The target is an MntA family adenylyltransferase from Lysinibacillus, the antitoxin of a type VII toxin-antitoxin system. Its sequence here, possibly just one domain, is: MQRNWQKVVVEKLATAVKPAFVIVFGYYARGSAREDSDLDIAYFADKPLSSYERFLLAGEIAQACNVDIDLVDMKTVDTVFAAQIFSSGMVIDR

The starting design is a 92-residue minibinder with three helices: MSKKKKEIEKKLKKIDKRIEKLKEKLKDEDISEEEKAEIIREMIDLLETFIILIAELIEDADNSEELAELALAVFKYQGRKVLKKIIKKKKQ

Predicted starting complex, target first:
């Protein structure tokens, strides 16, 4: 579950959107995730995805990782959310 | 949450509310060139303030320089998006 999900997330996002970076945030980034915790993933990419496309991609990753995924497009966040992601997140792909 | 972090988040909420108001003004098809210039100036000021606030939040992080570069990339995208919208309306 732990290290395997990083490889899956990076591979799936690279195929779908070729992101400039991927950040894990929330409980997984702090090392306090529990079995029922969502895996919070933020990405920044030029390729646009609709909300529906992002929802489907999150489902594909969740199924592959066997963990619920919250997938965030950095192009859509407000400044408060961006600050939270940058201040508490861990960069897993650059 | 530390007192410093709470104060920074309050300032960020004010920035987000102001950005929302600026976006509403840009939806007006008839805004003057002087109003566009004022919006651009205020947007630049808001971006500068946000960069300073981010720097304060991440100053203790091991990878603070990398995080700052990524934050700047996101804000450059947002700034270009606003500028392109204004330039596009002018050419019409």

The site on the target combines helical residues (M74, K75, T79, V80, A83, Q84, F86 and S87), strand residues (F21, I23, F44 and V91) and loop residues (D78, G89 and R94). Every structure and binding outcome here is computed rather than measured. Each design alters the binder and is compared with the best design so far.

Does L70M make the binder stickier? L70, in helix 3, rests against target F21, F86 and R94. Yes, it is predicted to be much stickier. M70 keeps those neighbors and also reaches target V91, probably because its longer, flexible side chain fits further into this hydrophobic patch. L70M is carried forward.

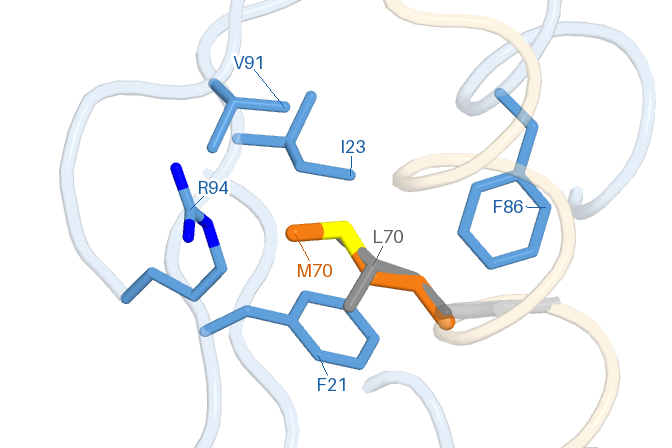
L70M near target F21, I23, F86, V91 and R94, with the old side chain in gray, the new one in orange and the target's residues in blue. Dashes in these pictures mark polar contacts in a single prediction; the discussion ignores those that don't recur across predictions.

True or false: L57F with L67K changes binding very little? L57, in helix 2, lies against target A83 and S87, while L67, in helix 3, grazes target F86 and V91. False; predicted binding improves greatly. F57 covers the same residues with a larger surface. K67 packs against F86 and V91 and hydrogen bonds to the backbone of F86 and G89, which leucine's side chain cannot do. Binder K5, I58 and A61 also gain contact with target S87, although binder V74 loses F86. Either substitution could be responsible, and both are kept.

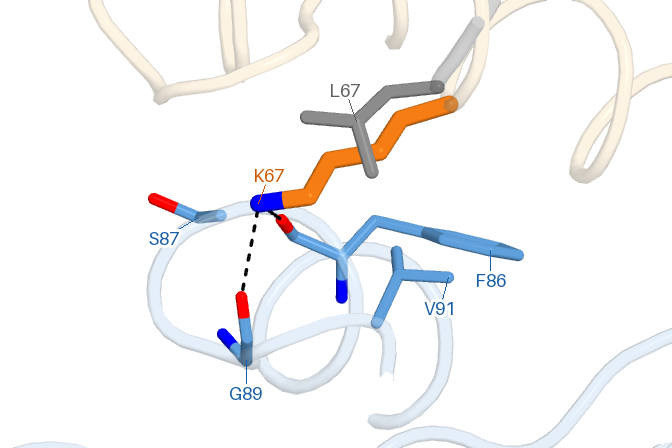
L67K near target F86, S87, G89 and V91.

What's the binding outcome of E9R with Q78P? E9, in helix 1, hydrogen bonds to target Q84, and Q78, in helix 3, to the backbone of target K75. The prediction is a large reduction, with no reliable bound structure. Proline cannot make glutamine's hydrogen bond and tends to disrupt helices, but the charge reversal at position 9 may contribute too.

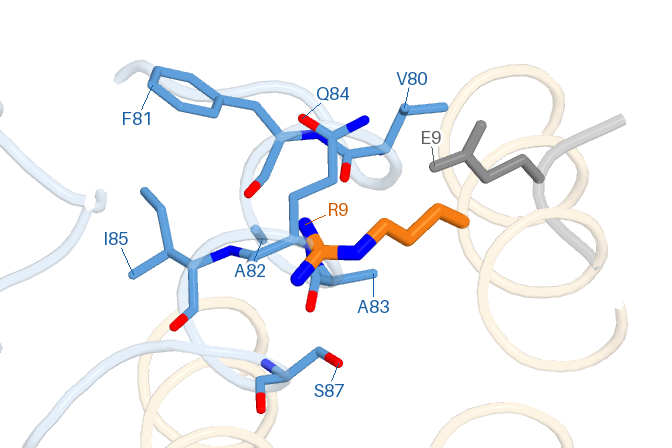
E9R laid onto the earlier design's pose, near target V80, F81, A82, A83, Q84, I85 and S87.

Should K5R with I58F be considered a gain-of-binding variant? K5, in helix 1, hydrogen bonds to target S87, and I58, in helix 2, sits against target F86 and S87. No, it is predicted to lose a great deal of binding, and its placement becomes uncertain. A rigid ring may be too bulky for position 58, though K5R cannot be ruled out.

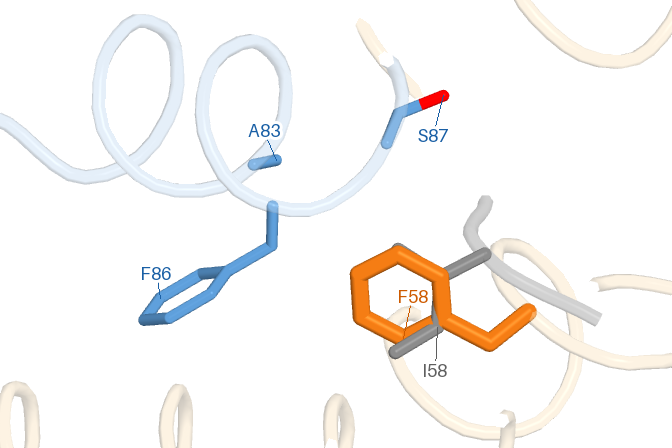
I58F near target A83, F86 and S87.

Does E9L with I58L represent an improvement? These replace the same E9 that bonds to target Q84 and the I58 beside target F86 and S87. Yes, the prediction is an improvement. L9 trades the hydrogen bond for packing against Q84, and L58 keeps isoleucine's partners. Binder F75 now touches target T79, while binder L12 loses target V80 and binder K67 loses target V91. Leucine favors helices and may fit these spots better, but the two effects cannot be separated. Both substitutions join the best design so far.

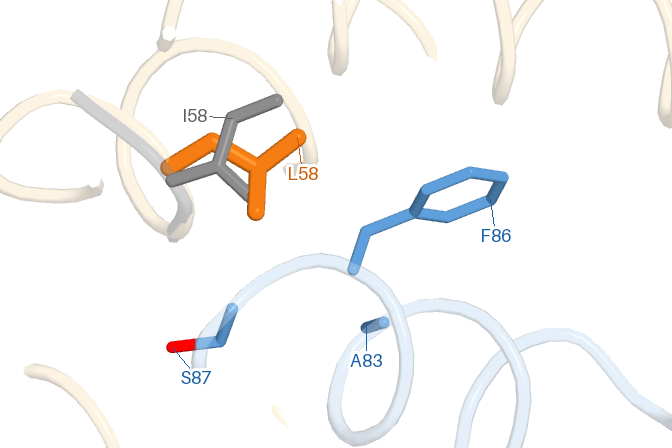
I58L near target A83, F86 and S87.

Where does F50L stand relative to the best design so far? F50, in helix 2, leans on target T79. The variant falls far behind in predicted binding. L50 still touches T79, and binder K67 regains target V91, but binder L12 loses its backbone hydrogen bond to T79 and binder D16 stops packing against target D78. The larger ring seems to help seat helix 1 on the target.

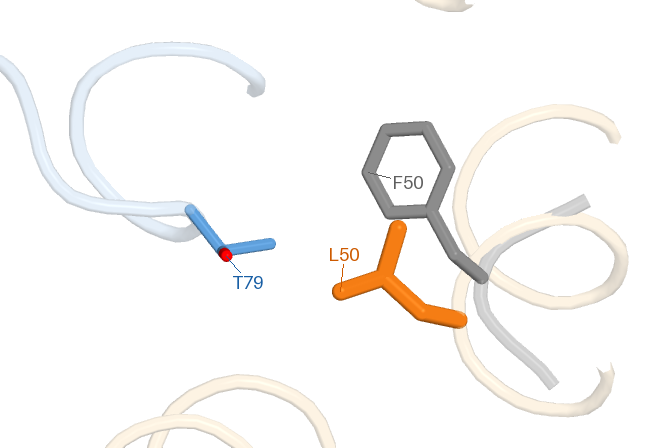
F50L near target T79.

Does E65K with K89V make the binder stickier? Both residues are in helix 3, and neither has a lasting contact with the target. No, it is predicted to be about equally sticky. The replacements also stay clear of the target, which probably explains why even a charge reversal passes unnoticed.

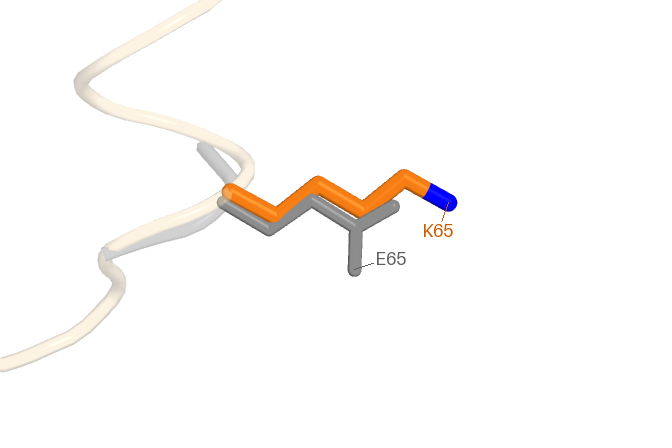
E65K, with no target residue close enough to be drawn.

True or false: N63Q with K81D changes binding very little? Neither N63, in the loop before helix 3, nor K81, within that helix, consistently touches the target. False; predicted binding deteriorates. The new residues make no stable contacts either, but binder Q78 loses its hydrogen bond to the backbone of target K75. The effect looks indirect and could come from either substitution.

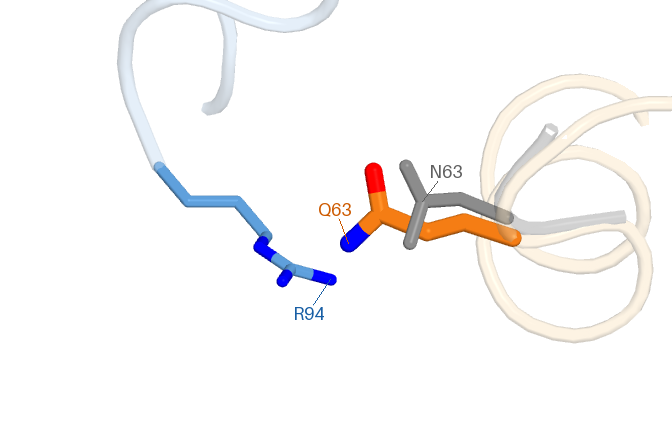
N63Q near target R94.

What's the binding outcome of K27A with N63Q? K27, in helix 1, lacks a regular target partner, as does N63. Again the prediction is a reduction. A27 stays away from the target, Q63 brushes target V91 and binder E69 gains a salt bridge to target R94, none of which explains the drop. Since both designs with N63Q lose ground, the loop may prefer asparagine.

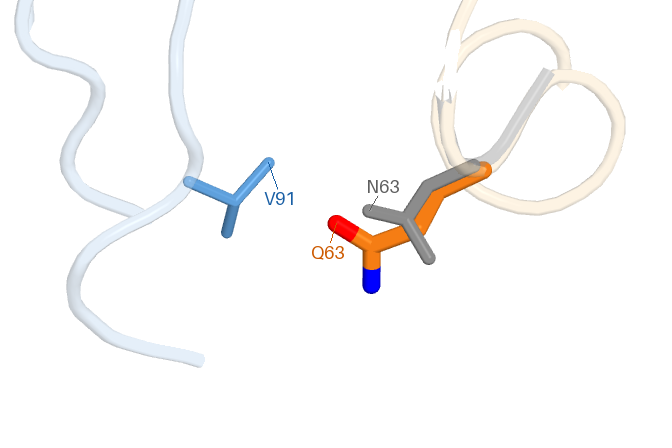
N63Q near target V91.

Should L9I with I15K be considered a gain-of-binding variant? In helix 1, L9 rests on target Q84 and I15 only skims target T79. No, the predicted loss is large. I9 packs against target V80 instead, K15 has no lasting contact, and binder L12 loses its backbone hydrogen bond to T79. A charge in place of hydrophobic I15 may unsettle the helix, though both positions have changed.

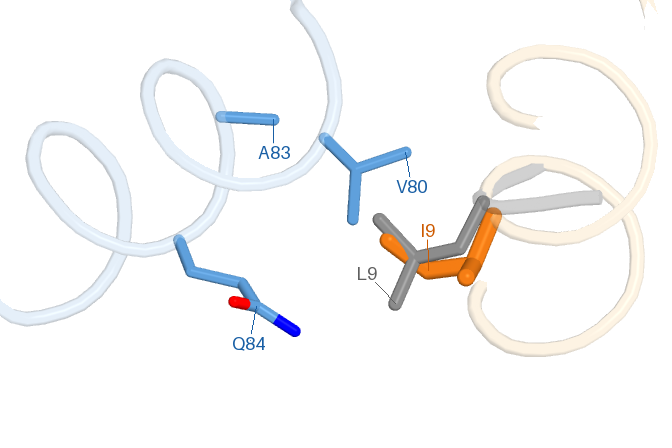
L9I near target V80, A83 and Q84.

Does E66R with K67G represent an improvement? In helix 3, E66 forms a salt bridge with target R94, and K67 packs on target F86 and bonds to the backbone of F86 and G89. No, it is a severe predicted regression, with no trustworthy pose. Arginine would put a positive charge beside R94, while glycine removes lysine's reach and weakens the helix. Either could be enough.

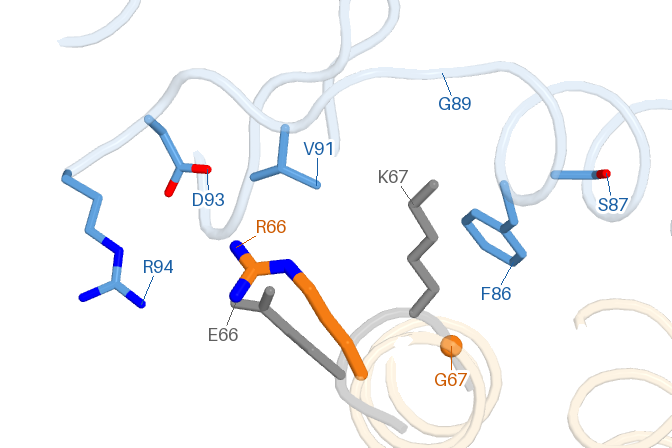
K67G and E66R near target F86, S87, G89, V91, D93 and R94.

Where does D16N with A61R stand? D16, in helix 1, hydrogen bonds to target T79 and the backbone of T79 and V80, despite lying near the like-charged target D78. A61, in a loop, nestles against target S87. This design is predicted to be far behind. N16 bonds to D78 and T79 but loses the V80 backbone, R61 hardly reaches S87, and binder L9 leaves target Q84. Aspartate's backbone bonds may be worth more than the repulsion costs, or arginine may be too large for position 61.

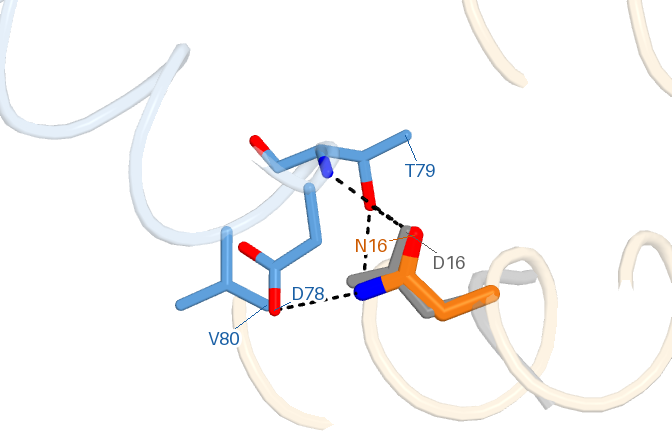
D16N near target D78, T79 and V80.

Does Q78G make the binder stickier? Q78 supplies the hydrogen bond from helix 3 to the backbone of target K75. No, it is predicted to be far less sticky, and no convincing complex emerges. This lone substitution shows that the position matters, probably through that bond, through glutamine's support of the helix, or both. That also fits the earlier result with proline.

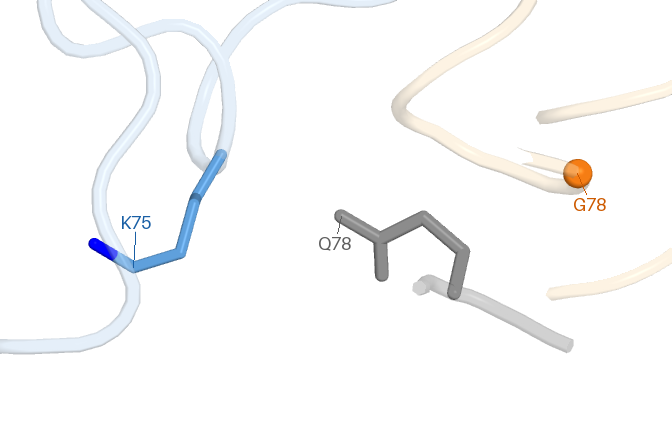
Q78G laid onto the earlier design's pose, near target K75.

True or false: L9K with L58I changes binding very little? L9 touches target Q84, and L58 touches target F86 and S87. False; predicted binding deteriorates sharply. K9 lies against target V80 instead, and I58 keeps only F86. Undoing the earlier leucine at 58 may cost some fit, and both designs with a new positive charge at 9 fare badly, but neither effect is isolated.

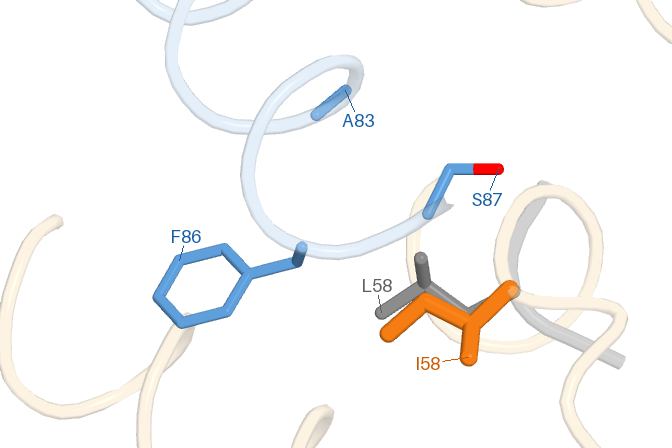
L58I near target A83, F86 and S87.

What's the binding outcome of L9I with F57Y? L9 lies against target Q84, and F57 covers target A83 and S87. No meaningful shift is predicted. I9 again moves to target V80, binder K13 also packs there, and Y57 keeps the ring's contacts. This points to I15K as the likelier cause of the earlier loss with L9I, unless tyrosine is compensating here.

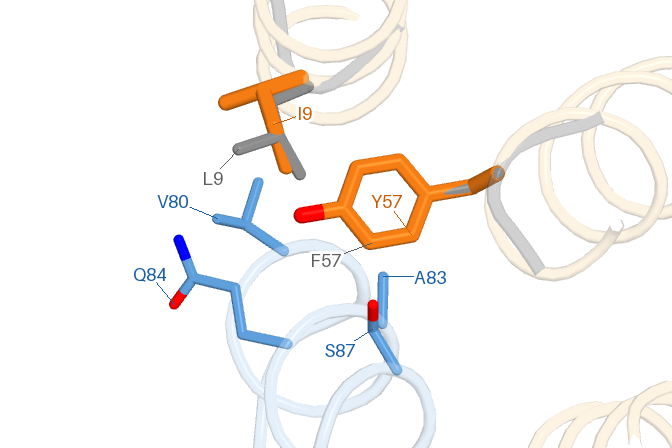
F57Y and L9I near target V80, A83, Q84 and S87.

Should Y77E be considered a gain-of-binding variant? Y77, in helix 3, packs against target F44 and K75. No, the predicted effect is neutral. E77 touches the same residues without forming a salt bridge to K75, and binder V74 regains target F86. An aromatic ring appears unnecessary here, so there is no loss, but Y77 stays.

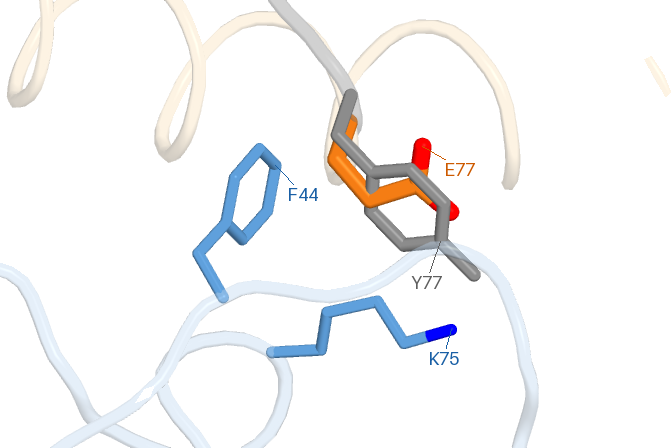
Y77E near target F44 and K75.

Does L58Y with Y77L represent an improvement? L58 sits against target F86 and S87, and Y77 against target F44 and K75. No, the prediction is a major regression, without a dependable pose. Position 77 tolerates glutamate, while the earlier design with a ring at 58 also fared badly, so crowding by Y58 is the likelier cause.

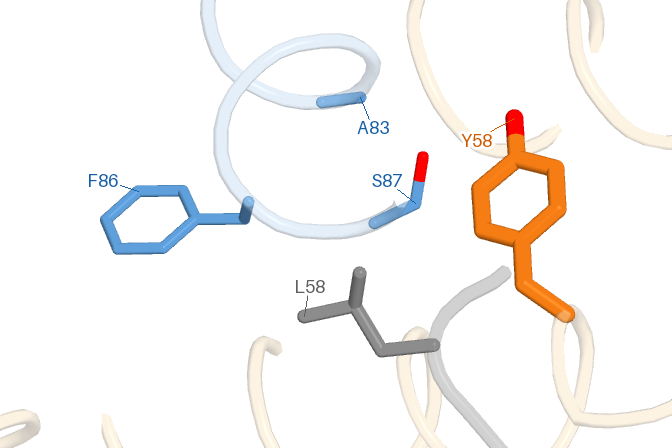
L58Y near target A83, F86 and S87.

Where does K67W with Y77W stand? K67 bonds to the backbone of target F86 and G89, and Y77 lies along target F44 and K75. It is far behind in predicted binding, and cannot be placed with confidence. Tryptophan is unlikely to reproduce lysine's backbone bonds, and its bulk could interfere at either position.

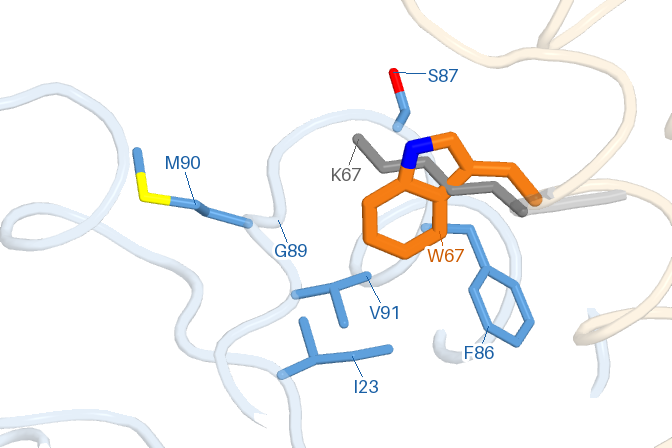
K67W near target I23, F86, S87, G89, M90 and V91.

Does K13I make the binder stickier? K13, in helix 1, makes only glancing contact with target V80. No, it is predicted to be about equally sticky. I13 does pack against V80, but extra hydrophobic contact here apparently adds little, and K13 stays.

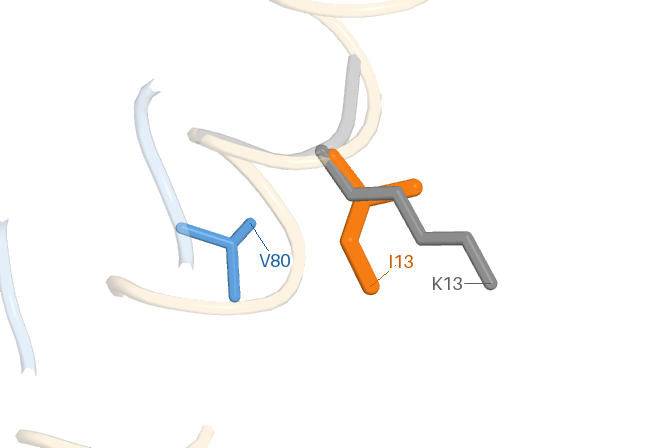
K13I near target V80.

The best design overall carries E9L, L57F, I58L, L67K and L70M. It has a confidently modelled interface and is predicted to bind far better than the starting design.

Its sequence is: MSKKKKEILKKLKKIDKRIEKLKEKLKDEDISEEEKAEIIREMIDLLETFIILIAEFLEDADNSEEKAEMALAVFKYQGRKVLKKIIKKKKQ

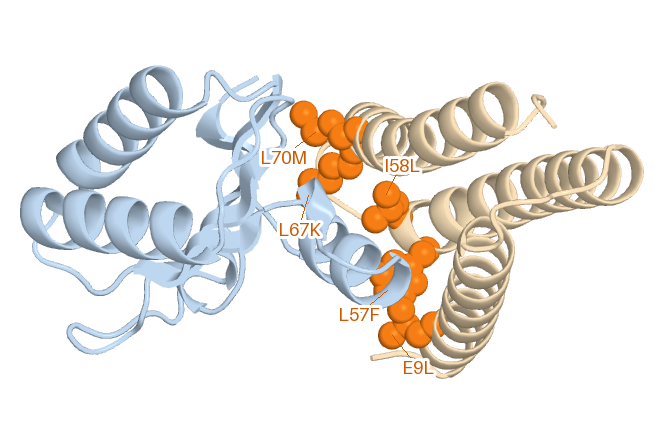
The whole final complex, with the target in pale blue, the binder in pale orange and side chains that differ from the start as orange spheres.

The predictions favor a binder that covers the target's hydrophobic surface with side chains of the appropriate size. The clearest cases are methionine at binder position 70, against target F21, F86 and V91, and phenylalanine at 50, against target T79. Evidence from paired substitutions supports an aromatic ring at 57 over target A83 and S87, leucine at 58 beside target F86, and leucine or isoleucine at 9. Binder I54, A71, V74 and F75 complete the packing but remain untested.

The predictions also favor polar side chains that reach the target's backbone: binder Q78 to K75, binder K67 to F86 and G89, and binder D16 to T79 and V80. Binder E66 complements the charge of target R94. Of these, only Q78 is tested alone.

The changes most clearly disfavored are leucine at 50 and glycine at 78. With less certainty, the predictions argue against rings at 58, positive charges at 9, 15, 61 or 66, glycine or tryptophan at 67, asparagine at 16, proline at 78 and glutamine at 63. Binder positions 13, 65, 77 and 89 each accept a very different side chain with little predicted change.